# Side-chain preferences of an antibody Fv against a HEAT repeat protein

The target is a HEAT repeat domain-containing protein from Myxococcaceae, possibly a single domain of it. The site spans several helices and their adjoining loops, mixing nonpolar patches with charged and polar side chains.

Target sequence: MAPAPGPLRDEALRLLAQPSVRGTAWSRLGPEVVPVLAALTEDPSVPDAQRMRAVTALSLVEAPQAGPTLQAMMEDPQRPADVRTRAAAALGQCLGFEAVTALRARLEDQDVRIRAAVAQALGRLGGQQVREALEERLPREEVPQVREALQQGLTLAEP

Starting Fv: VH: EVQLLESGGGLVQPGGSLRLSCAASGFLLAINFMSWVRQAPGKGLEWVSSIRLKSGGTYYADSVKGRFTISRDNSKNTLYLQMNSLRAEDTAVYYCARVNLFIFDEDHDVGVWGQGTTVTVSS VL: QAVLTQPASLSASPGASASLTCTLRSGFSVRLYAIYWYQQKPGSPPQYLLRYNSDSDKQQGSGVPSRFSGSKDASANAGILLISGLQSEDEADYYCMIPHRFRLVFGGGTKLTVL

Modelled complex:
């Protein structure tokens, strides 16, 4: 039985206040915590560290909506770059290899920080498809910071 | 408290089979990345196999590929290693281990190992 | 051509500090990997000590004394395990490991002797 939304928000905040939270704690809250965590990432009354933990916590919830929610965060240009970049890493953790298509699309993102973050997230996933994507993007990338991230992604993806 | 308990080791002839089990408590296998690591007598640590439990991907060292199969039973919170076509060089203590591939898993017990189960392959 | 290289042995005096290195092969950057450290005493399984990625992303294993700490030396492309205030019980084999893609890559281990 899932907690009501108000108590669920309070419980999520209590867990987020802790620097280390086991995945079992998030699993007990059920799939209804996904929209709660998503809302907390936008709540200006929540300290930045806890908002970032909420993004990571989405990757730990055993729920079908967790991945799509993280992907939407990563893809939303209205969101702060620190949220979007954390969502990219969390999406890789959440979906594993199934995240490759969504992450690969963000190699074309207008925001330099997002392109760099997804290059690294792809690198941690690895595999031939990832290596091909990074190698294809690298010669077209003009920003030195992103070129470095693409090279780092290739290093991470090495067999 | 996080615990990993391996079992199923024993003495087996070359070409034989064994199935190792790793019972987990204090965390859910379903949302973790788990590995088998072995140590031959007097040797260092060698990675054998990994499973990404949320997505189901499985991975193997070249030395065991095609002979070993990693799997799980989430209802029993148990990880398995099916070892077929065993060879003398597979003789080792086998450990199961919990390790995060991504850098922001904040669980204090992510790196924890079981106590091991011994496999001896000898004619 | 090992991915991770550790010196085979190291000796240090009780009360001193020991600095154990774990050097990544050319082509791997220590900046990109969390370094895991394990202690193994004779006849026992390896015990998790700590993980170090950065000062803001590190973790001590449960019950591991604070005199064990991790760091990185980027110029040497190496992870470092520092053991301060050495005690005789610290005499053990120490392994470093990096998770690379879906594999666990181990160093060859360092035997620490406390004399």
């Amino acid at each position: 039985m899932a907690p009501a939304p108000g108590p669920l928000r309070d419980e999520a905040l209590r867990l987020l206040a802790q620097p280390s939270v086991r995945g079992t704690a998030w699993s007990r809250l059920g799939p209804e915590v996904v929209p709660v965590l998503a809302a907390l990432t936008e709540d200006p009354s929540v300290p930045d560290a806890q908002r970032m933990r909420a993004v990571t916590a989405l990757s730990l919830v055993e729920a079908p909506q967790a991945g799509p929610t993280l992907q939407a965060m990563m893809e939303d240009p209205q969101r702060p770059a620190d949220v979007r970049t954390r969502a990219a890493a969390a999406l890789g953790q959440c979906l594993g290899f199934e995240a490759v298509t969504a992450l690969r699309a963000r190699l074309e993102d207008q925001d330099v920080r997002i392109r760099a973050a997804v290059a690294q997230a792809l690198g941690r996933l690895g595999g031939q498809q990832v290596r091909e994507a990074l190698e294809e993007r690298l010669p077209r990338e003009e920003v030195p910071q992103v070129r470095e991230a693409l090279q780092q992604g290739l290093t991470l993806a090495e067999p | 408290e996080v615990q990993l308990l391996e079992s199923g080791g024993g003495l087996v002839q070359p070409g034989g089979s064994l199935r190792l089990s790793c019972a987990a408590s204090g965390f859910l296998l379903a949302i973790n990345f788990m590995s088998w690591v072995r140590q031959a007598p007097g040797k260092g640590l060698e990675w054998v196999s990994s499973i990404r439990l949320k997505s189901g991907g499985t991975y193997y060292a070249d030395s065991v590929k095609g002979r070993f199969t990693i799997s799980r039973d989430n209802s029993k919170n148990t990880l398995y290693l099916q070892m077929n076509s065993l060879r003398a060089e597979d003789t080792a203590v086998y450990y199961c281990a919990r390790v995060n591939l991504f850098i922001f898993d904040e669980d204090h017990d992510v790196g924890v190992w079981g106590q091991g189960t011994t496999v001896t392959v000898s004619s | 051509q090992a991915v991770l290289t550790q010196p085979a042995s190291l000796s240090a005096s009780p009360g001193a500090s020991a600095s154990l290195t774990c050097t990544l092969r050319s082509g791997f950057s220590v900046r990109l990997y969390a370094i895991y450290w394990y202690q193994q005493k004779p006849g026992s399984p390896p015990q998790y000590l700590l993980r170090y990625n950065s000062d803001s992303d590190k973790q001590q294993g449960s019950g591991v004394p604070s005199r064990f700490s991790g760091s990185k030396d980027a110029s040497a492309n190496a992870g470092i395990l520092l053991i301060s205030g050495l005690q005789s019980e610290d005499e053990a084999d120490y392994y470093c490991m990096i998770p690379h893609r879906f594999r666990l890559v181990f160093g060859g281990g360092t035997k620490l002797t406390v004399l």

All structures and binding outcomes here are computed rather than measured. Numbering is sequential along each chain, not by an antibody scheme.

At the start, heavy-chain Phe102 and Phe104 in CDR-H3 lie against the helical surface around target Gln93, while CDR-L1 meets the stretch from target Glu148 to Leu156. Each trial modifies the best design so far, called the reference.

## 1. Light-chain Tyr33→Trp

Set against the reference, the Tyr33→Trp variant has far inferior predicted binding. This CDR-L1 tyrosine rests on target Leu156, whereas the variant cannot be placed reliably. The larger indole may not fit there, and tyrosine is retained.

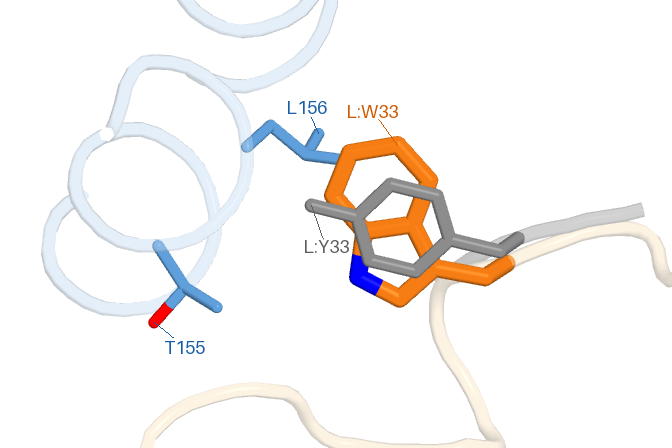
Light-chain Tyr33→Trp overlaid on the reference pose, with the old side chain gray, the new one orange, and target Thr155 and Leu156 blue. The close-ups each come from a single predicted structure, whose polar contacts are dashed; the text goes by what most predictions agree on, which may be fewer bonds.

## 2. Heavy-chain Gly26→Gln

In summary, Gly26→Gln is a predicted setback. The CDR-H1 glycine only grazes target Thr24, and the variant has no dependable pose. So slight a contact explains little, although the loop may need glycine's backbone freedom. The change is dropped.

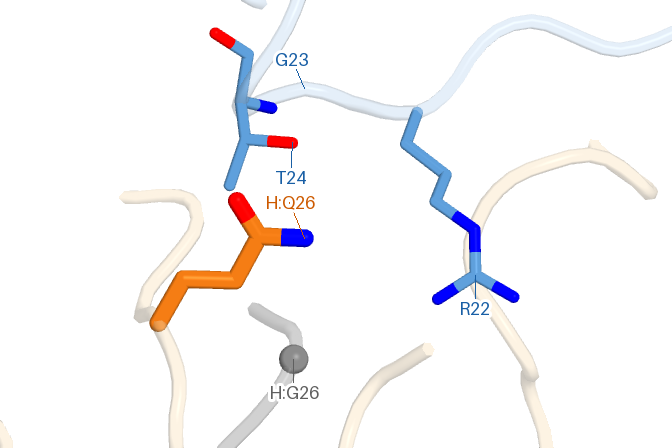
Heavy-chain Gly26→Gln overlaid on the reference pose, near target Arg22, Gly23 and Thr24.

## 3. Heavy-chain Phe104→Ser and light-chain Arg31→Tyr

Against the target, this double variant is predicted to perform far worse than the reference. Heavy-chain Phe104 covers target Thr56, Ala89, Ala90 and Gln93, and light-chain Arg31 in CDR-L1 forms a salt bridge with target Glu148. The variant's placement is uncertain. Loss of nonpolar surface, charge or both could be responsible, and neither change is kept.

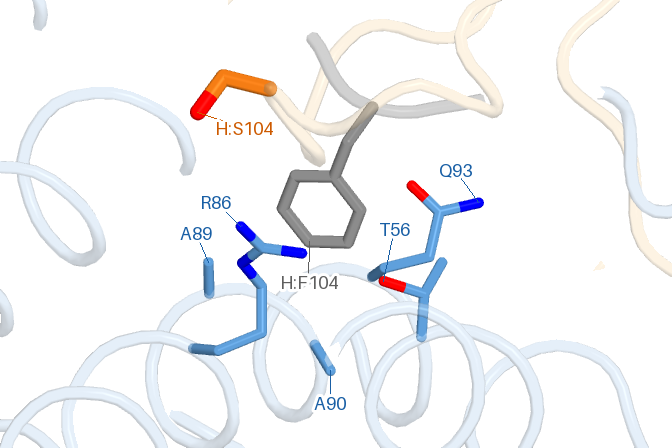
Heavy-chain Phe104→Ser with target Thr56, Ala89, Ala90 and Gln93.

## 4. Light-chain Arg31→Trp

Judged against the reference, the Arg31→Trp variant's modelled hold is far looser. No convincing pose emerges. Tryptophan cannot reproduce the salt bridge to target Glu148, and its rigid bulk probably suits this polar surface poorly. Arginine stays.

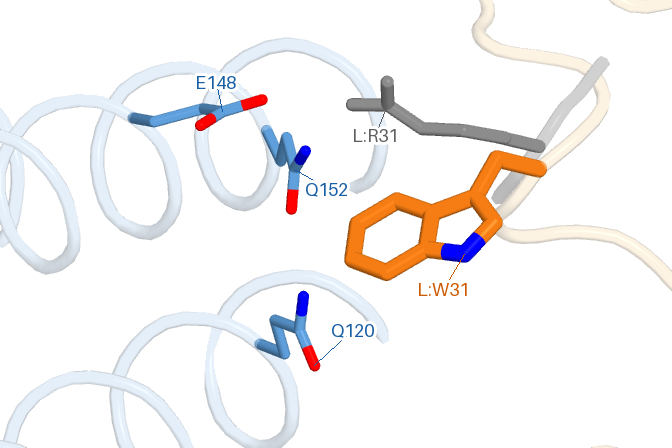
Light-chain Arg31→Trp overlaid on the reference pose, near target Gln120, Glu148 and Gln152.

## 5. Heavy-chain Phe102→Arg and His108→Phe, and light-chain Leu32→Ile

When this triple variant is set against the reference, its computed binding is far inferior. In the reference, heavy-chain Phe102 contacts target Gly92, Gln93, Arg124 and Leu125, and heavy-chain His108 meets target Ser20. Light-chain Leu32 lies against target Gln152, Thr155 and Leu156. An arginine beside target Arg124 could be repelled, but the variant's pose is unresolved and the changes cannot be separated. All three are dropped.

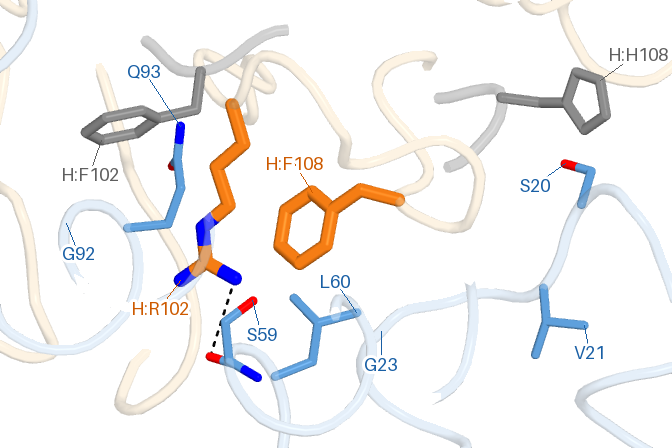
Heavy-chain Phe102→Arg and His108→Phe with target Ser20, Ser59, Leu60, Gly92 and Gln93.

## 6. Light-chain Arg101→Ile

The prediction for Arg101→Ile is a large setback. This CDR-L3 arginine lies along target Gly126 and Ala157, and the variant has no trustworthy placement. A short, branched side chain may lack the reach and polarity these loops favor. The reference stands.

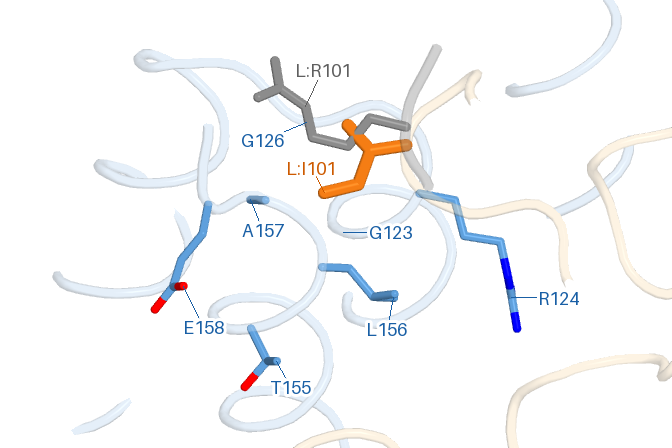
Light-chain Arg101→Ile with target Gly126, Ala157 and Glu158.

## 7. Heavy-chain Phe104→Thr, and light-chain Phe28→Lys and Leu32→Val

This triple variant is expected to perform about on par with the reference. Heavy-chain Thr104 loses the phenylalanine's packing, and light-chain position 28 has no lasting contact either way. Light-chain Val32 touches target Gln151 and Thr155 but lacks leucine's backbone hydrogen bond to target Arg124.

The pose shifts, adding hydrogen bonds from light-chain Asn53 to target Gln152 and between the backbones of light-chain Arg101 and target Thr155. These may offset lost heavy-chain contacts. None of the changes is kept.

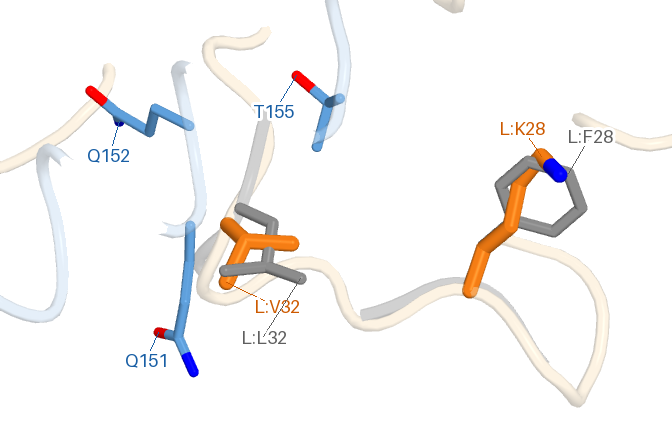
Light-chain Leu32→Val and Phe28→Lys, with the reference overlaid on the new pose, and target Gln151, Gln152 and Thr155.

## 8. Light-chain Tyr33→Met

Relative to the reference, the Tyr33→Met variant's predicted hold is looser. With no reliable pose, it is unclear whether methionine reaches target Leu156. Both a larger ring and a flexible chain fare worse, suggesting that tyrosine's shape or hydroxyl matters. Tyrosine stays.

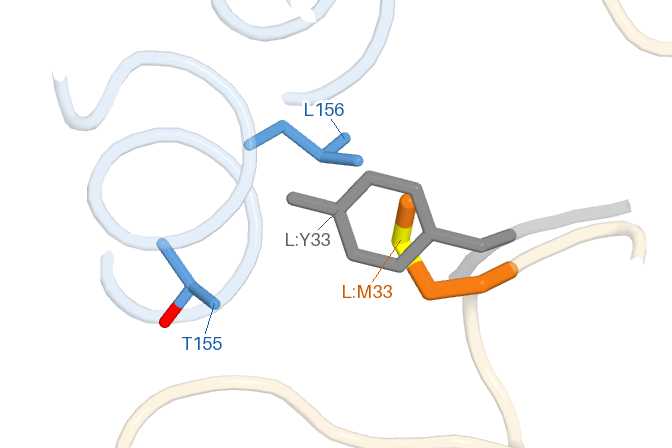
Light-chain Tyr33→Met overlaid on the reference pose, near target Thr155 and Leu156.

## 9. Heavy-chain Ala30→Arg

Set against the reference, the Ala30→Arg variant has far superior predicted binding. The CDR-H1 alanine scarcely reaches target Glu62, whereas arginine lies against it and forms a salt bridge.

The pose shifts. Heavy-chain Glu106 pairs with target Arg86, the heavy-chain Leu101 backbone hydrogen-bonds to target Arg124, and light-chain Arg31 bonds to target Gln151. Some packing is lost, including that of heavy-chain Ile31 against target Glu62. The gain probably reflects both charge pairing and repositioning. This variant becomes the reference.

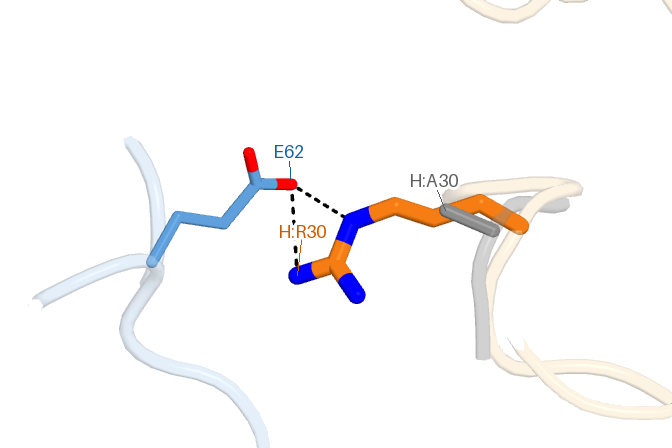
Heavy-chain Ala30→Arg beside target Glu62, with the earlier binder overlaid on the new pose.

## 10. Heavy-chain His108→Gln

His108→Gln amounts to a large predicted setback. Glutamine contacts target Ser20 more fully than the CDR-H3 histidine does, but the pose shifts. Hydrogen bonds to target Arg124, Gln151 and Gln152 are lost, apparently outweighing new light-chain contacts at target Leu156 and Ala157. Histidine is retained.

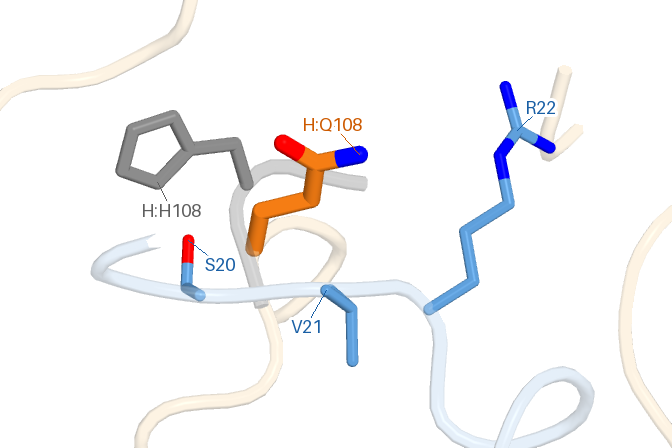
Heavy-chain His108→Gln near target Ser20, Val21 and Arg22, with the reference overlaid on the new pose.

## 11. Heavy-chain Lys54→His and Phe104→Leu

Against the target, this double variant is predicted to perform better than the reference. In CDR-H2, lysine hydrogen-bonds to the target Cys94 backbone and touches target Leu95. Histidine bonds to the target Gln93 backbone and covers both target Leu95 and Gly96. Leucine keeps part of the phenylalanine's footprint, at target Thr56 and Gln93. Neither change can be credited alone, and both enter the reference.

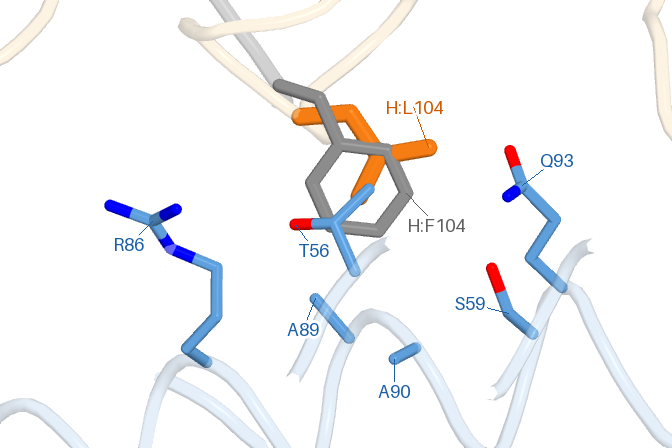
Heavy-chain Phe104→Leu with target Thr56, Arg86, Ala89, Ala90 and Gln93.

## 12. Light-chain Arg31→Ser

Judged against the reference, the Arg31→Ser variant's computed hold is looser. The backbone hydrogen bond to target Gln152 survives, but the salt bridge to target Glu148 and the hydrogen bond to target Gln151 disappear. Since tryptophan also fares worse, the position appears to favor a long, flexible, positive side chain. Arginine stays.

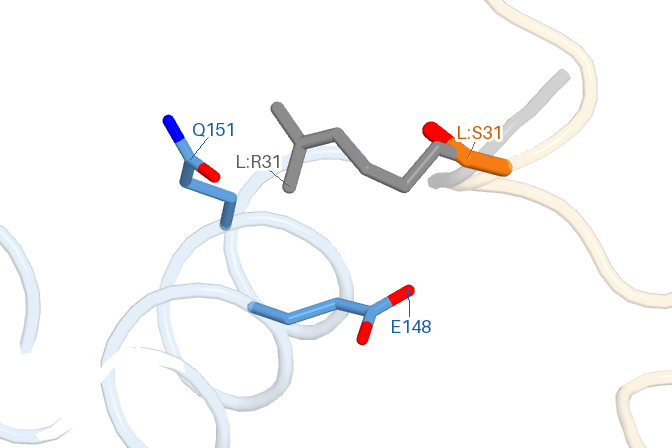
Light-chain Arg31→Ser with target Glu148 and Gln151.

## 13. Heavy-chain Asp109→Leu

Compared with the reference, the Asp109→Leu variant shows inferior modelled binding. This CDR-H3 aspartate, initially paired with target Arg22, now only brushes target Ser20, and leucine makes no persistent contact. The contacts do not explain the loss. The change is dropped.

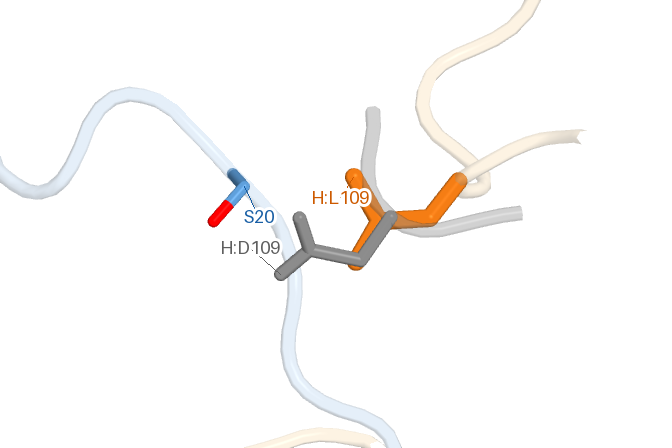
Heavy-chain Asp109→Leu with target Ser20.

## 14. Heavy-chain Arg52→Lys and Gly111→Ser, and light-chain Pro99→Ile

Taken together, these three changes are a predicted improvement. Heavy-chain Lys52 in CDR-H2 preserves the hydrogen bond to the target Leu125 backbone but gives up contact with target Gly126. Heavy-chain position 111 stays off the interface. In CDR-L3, light-chain Ile99 sits against target Leu156, which proline hardly reaches.

Heavy-chain Phe102 also gains contacts with target Ala89 and Leu125. Fuller nonpolar packing is a plausible cause, though no change is isolated. All three are carried forward.

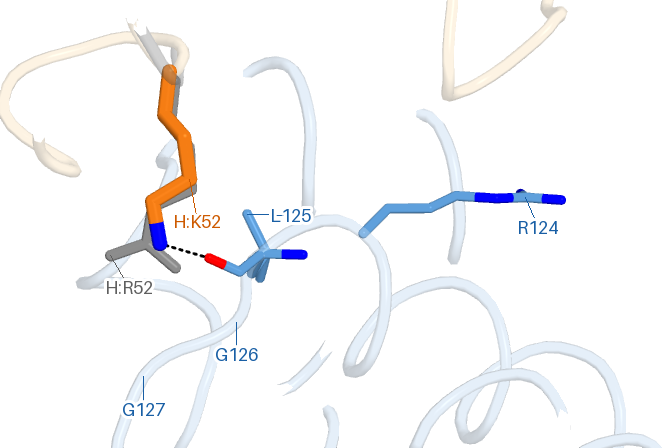
Heavy-chain Arg52→Lys with target Arg124, Leu125, Gly126 and Gly127.

## 15. Heavy-chain Leu28→Arg

The Leu28→Arg variant is predicted to perform much like the reference. In CDR-H1, leucine's packing against target Glu62 gives way to a salt bridge, while heavy-chain Arg30 loses its packing there. The two arginines may compete for one carboxylate. Leucine is retained.

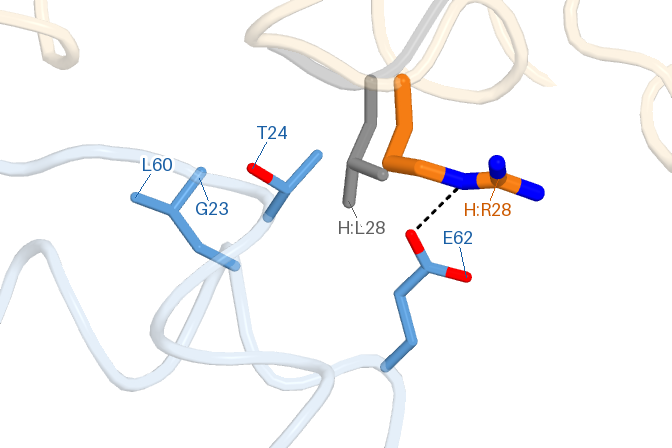
Heavy-chain Leu28→Arg with target Gly23, Thr24, Leu60 and Glu62.

## 16. Light-chain Asn53→Glu

Judged against the reference, the Asn53→Glu variant's expected hold is neither firmer nor looser. Glutamate turns a marginal CDR-L2 contact with target Gln152 into a hydrogen bond, but light-chain Arg31 loses its backbone bond to the same residue. The exchange appears to cancel out, and asparagine stays.

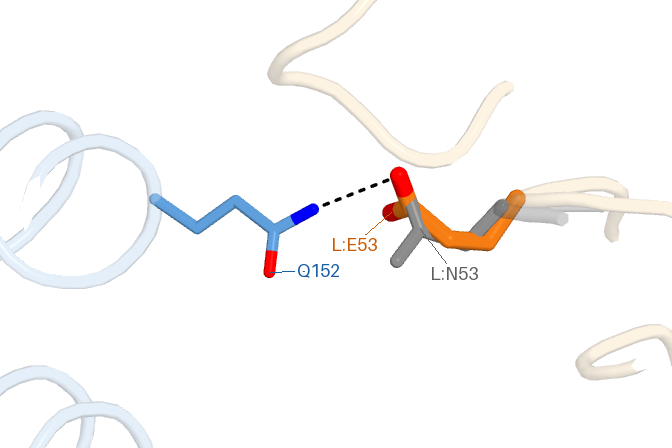
Light-chain Asn53→Glu with target Gln152.

## The best design and what the predictions favor

The trial 14 variant ranks highest, with predicted binding far better than that of the starting Fv and a confidently modelled interface. It carries heavy-chain Ala30→Arg, Arg52→Lys, Lys54→His, Phe104→Leu and Gly111→Ser, with light-chain Pro99→Ile.

Final Fv: VH: EVQLLESGGGLVQPGGSLRLSCAASGFLLRINFMSWVRQAPGKGLEWVSSIKLHSGGTYYADSVKGRFTISRDNSKNTLYLQMNSLRAEDTAVYYCARVNLFILDEDHDVSVWGQGTTVTVSS VL: QAVLTQPASLSASPGASASLTCTLRSGFSVRLYAIYWYQQKPGSPPQYLLRYNSDSDKQQGSGVPSRFSGSKDASANAGILLISGLQSEDEADYYCMIIHRFRLVFGGGTKLTVL

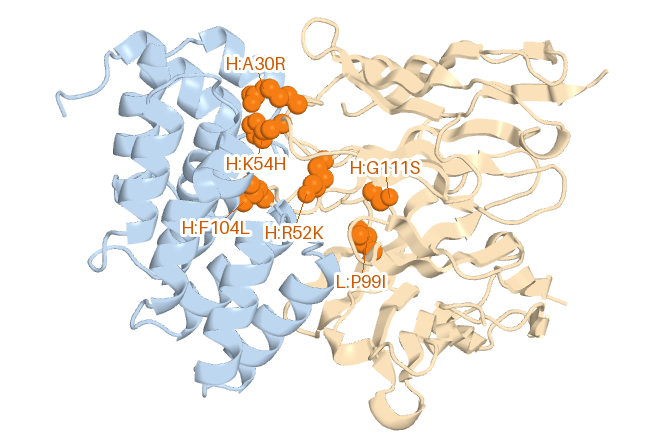
The final complex, with the target pale blue, the binder pale orange and side chains that differ from the start as orange spheres.

The predictions favor a nonpolar center. Heavy-chain Phe102 and Leu104 cover the helix bearing target Ala89 and Gln93, while light-chain Ile99 and Phe102 meet target Leu156. Nearby, polar heavy-chain Lys52 and His54 hydrogen-bond to the target backbone. Support for these positions comes from contacts and combined changes only.

Single changes favor arginines around this center: heavy-chain Arg30 at target Glu62, light-chain Arg101, which ends up paired with target Glu158, and light-chain Arg31, although its salt bridge to target Glu148 is not evident in the final model. They also favor light-chain Tyr33 over tryptophan or methionine.

The predictions argue against the uncharged replacements tried for those light-chain arginines, and a second arginine at target Glu62 adds nothing. They also favor keeping heavy-chain Gly26, His108 and Asp109 despite their sparse contacts. A new contact appears useful only when it outweighs what is lost elsewhere in the interface.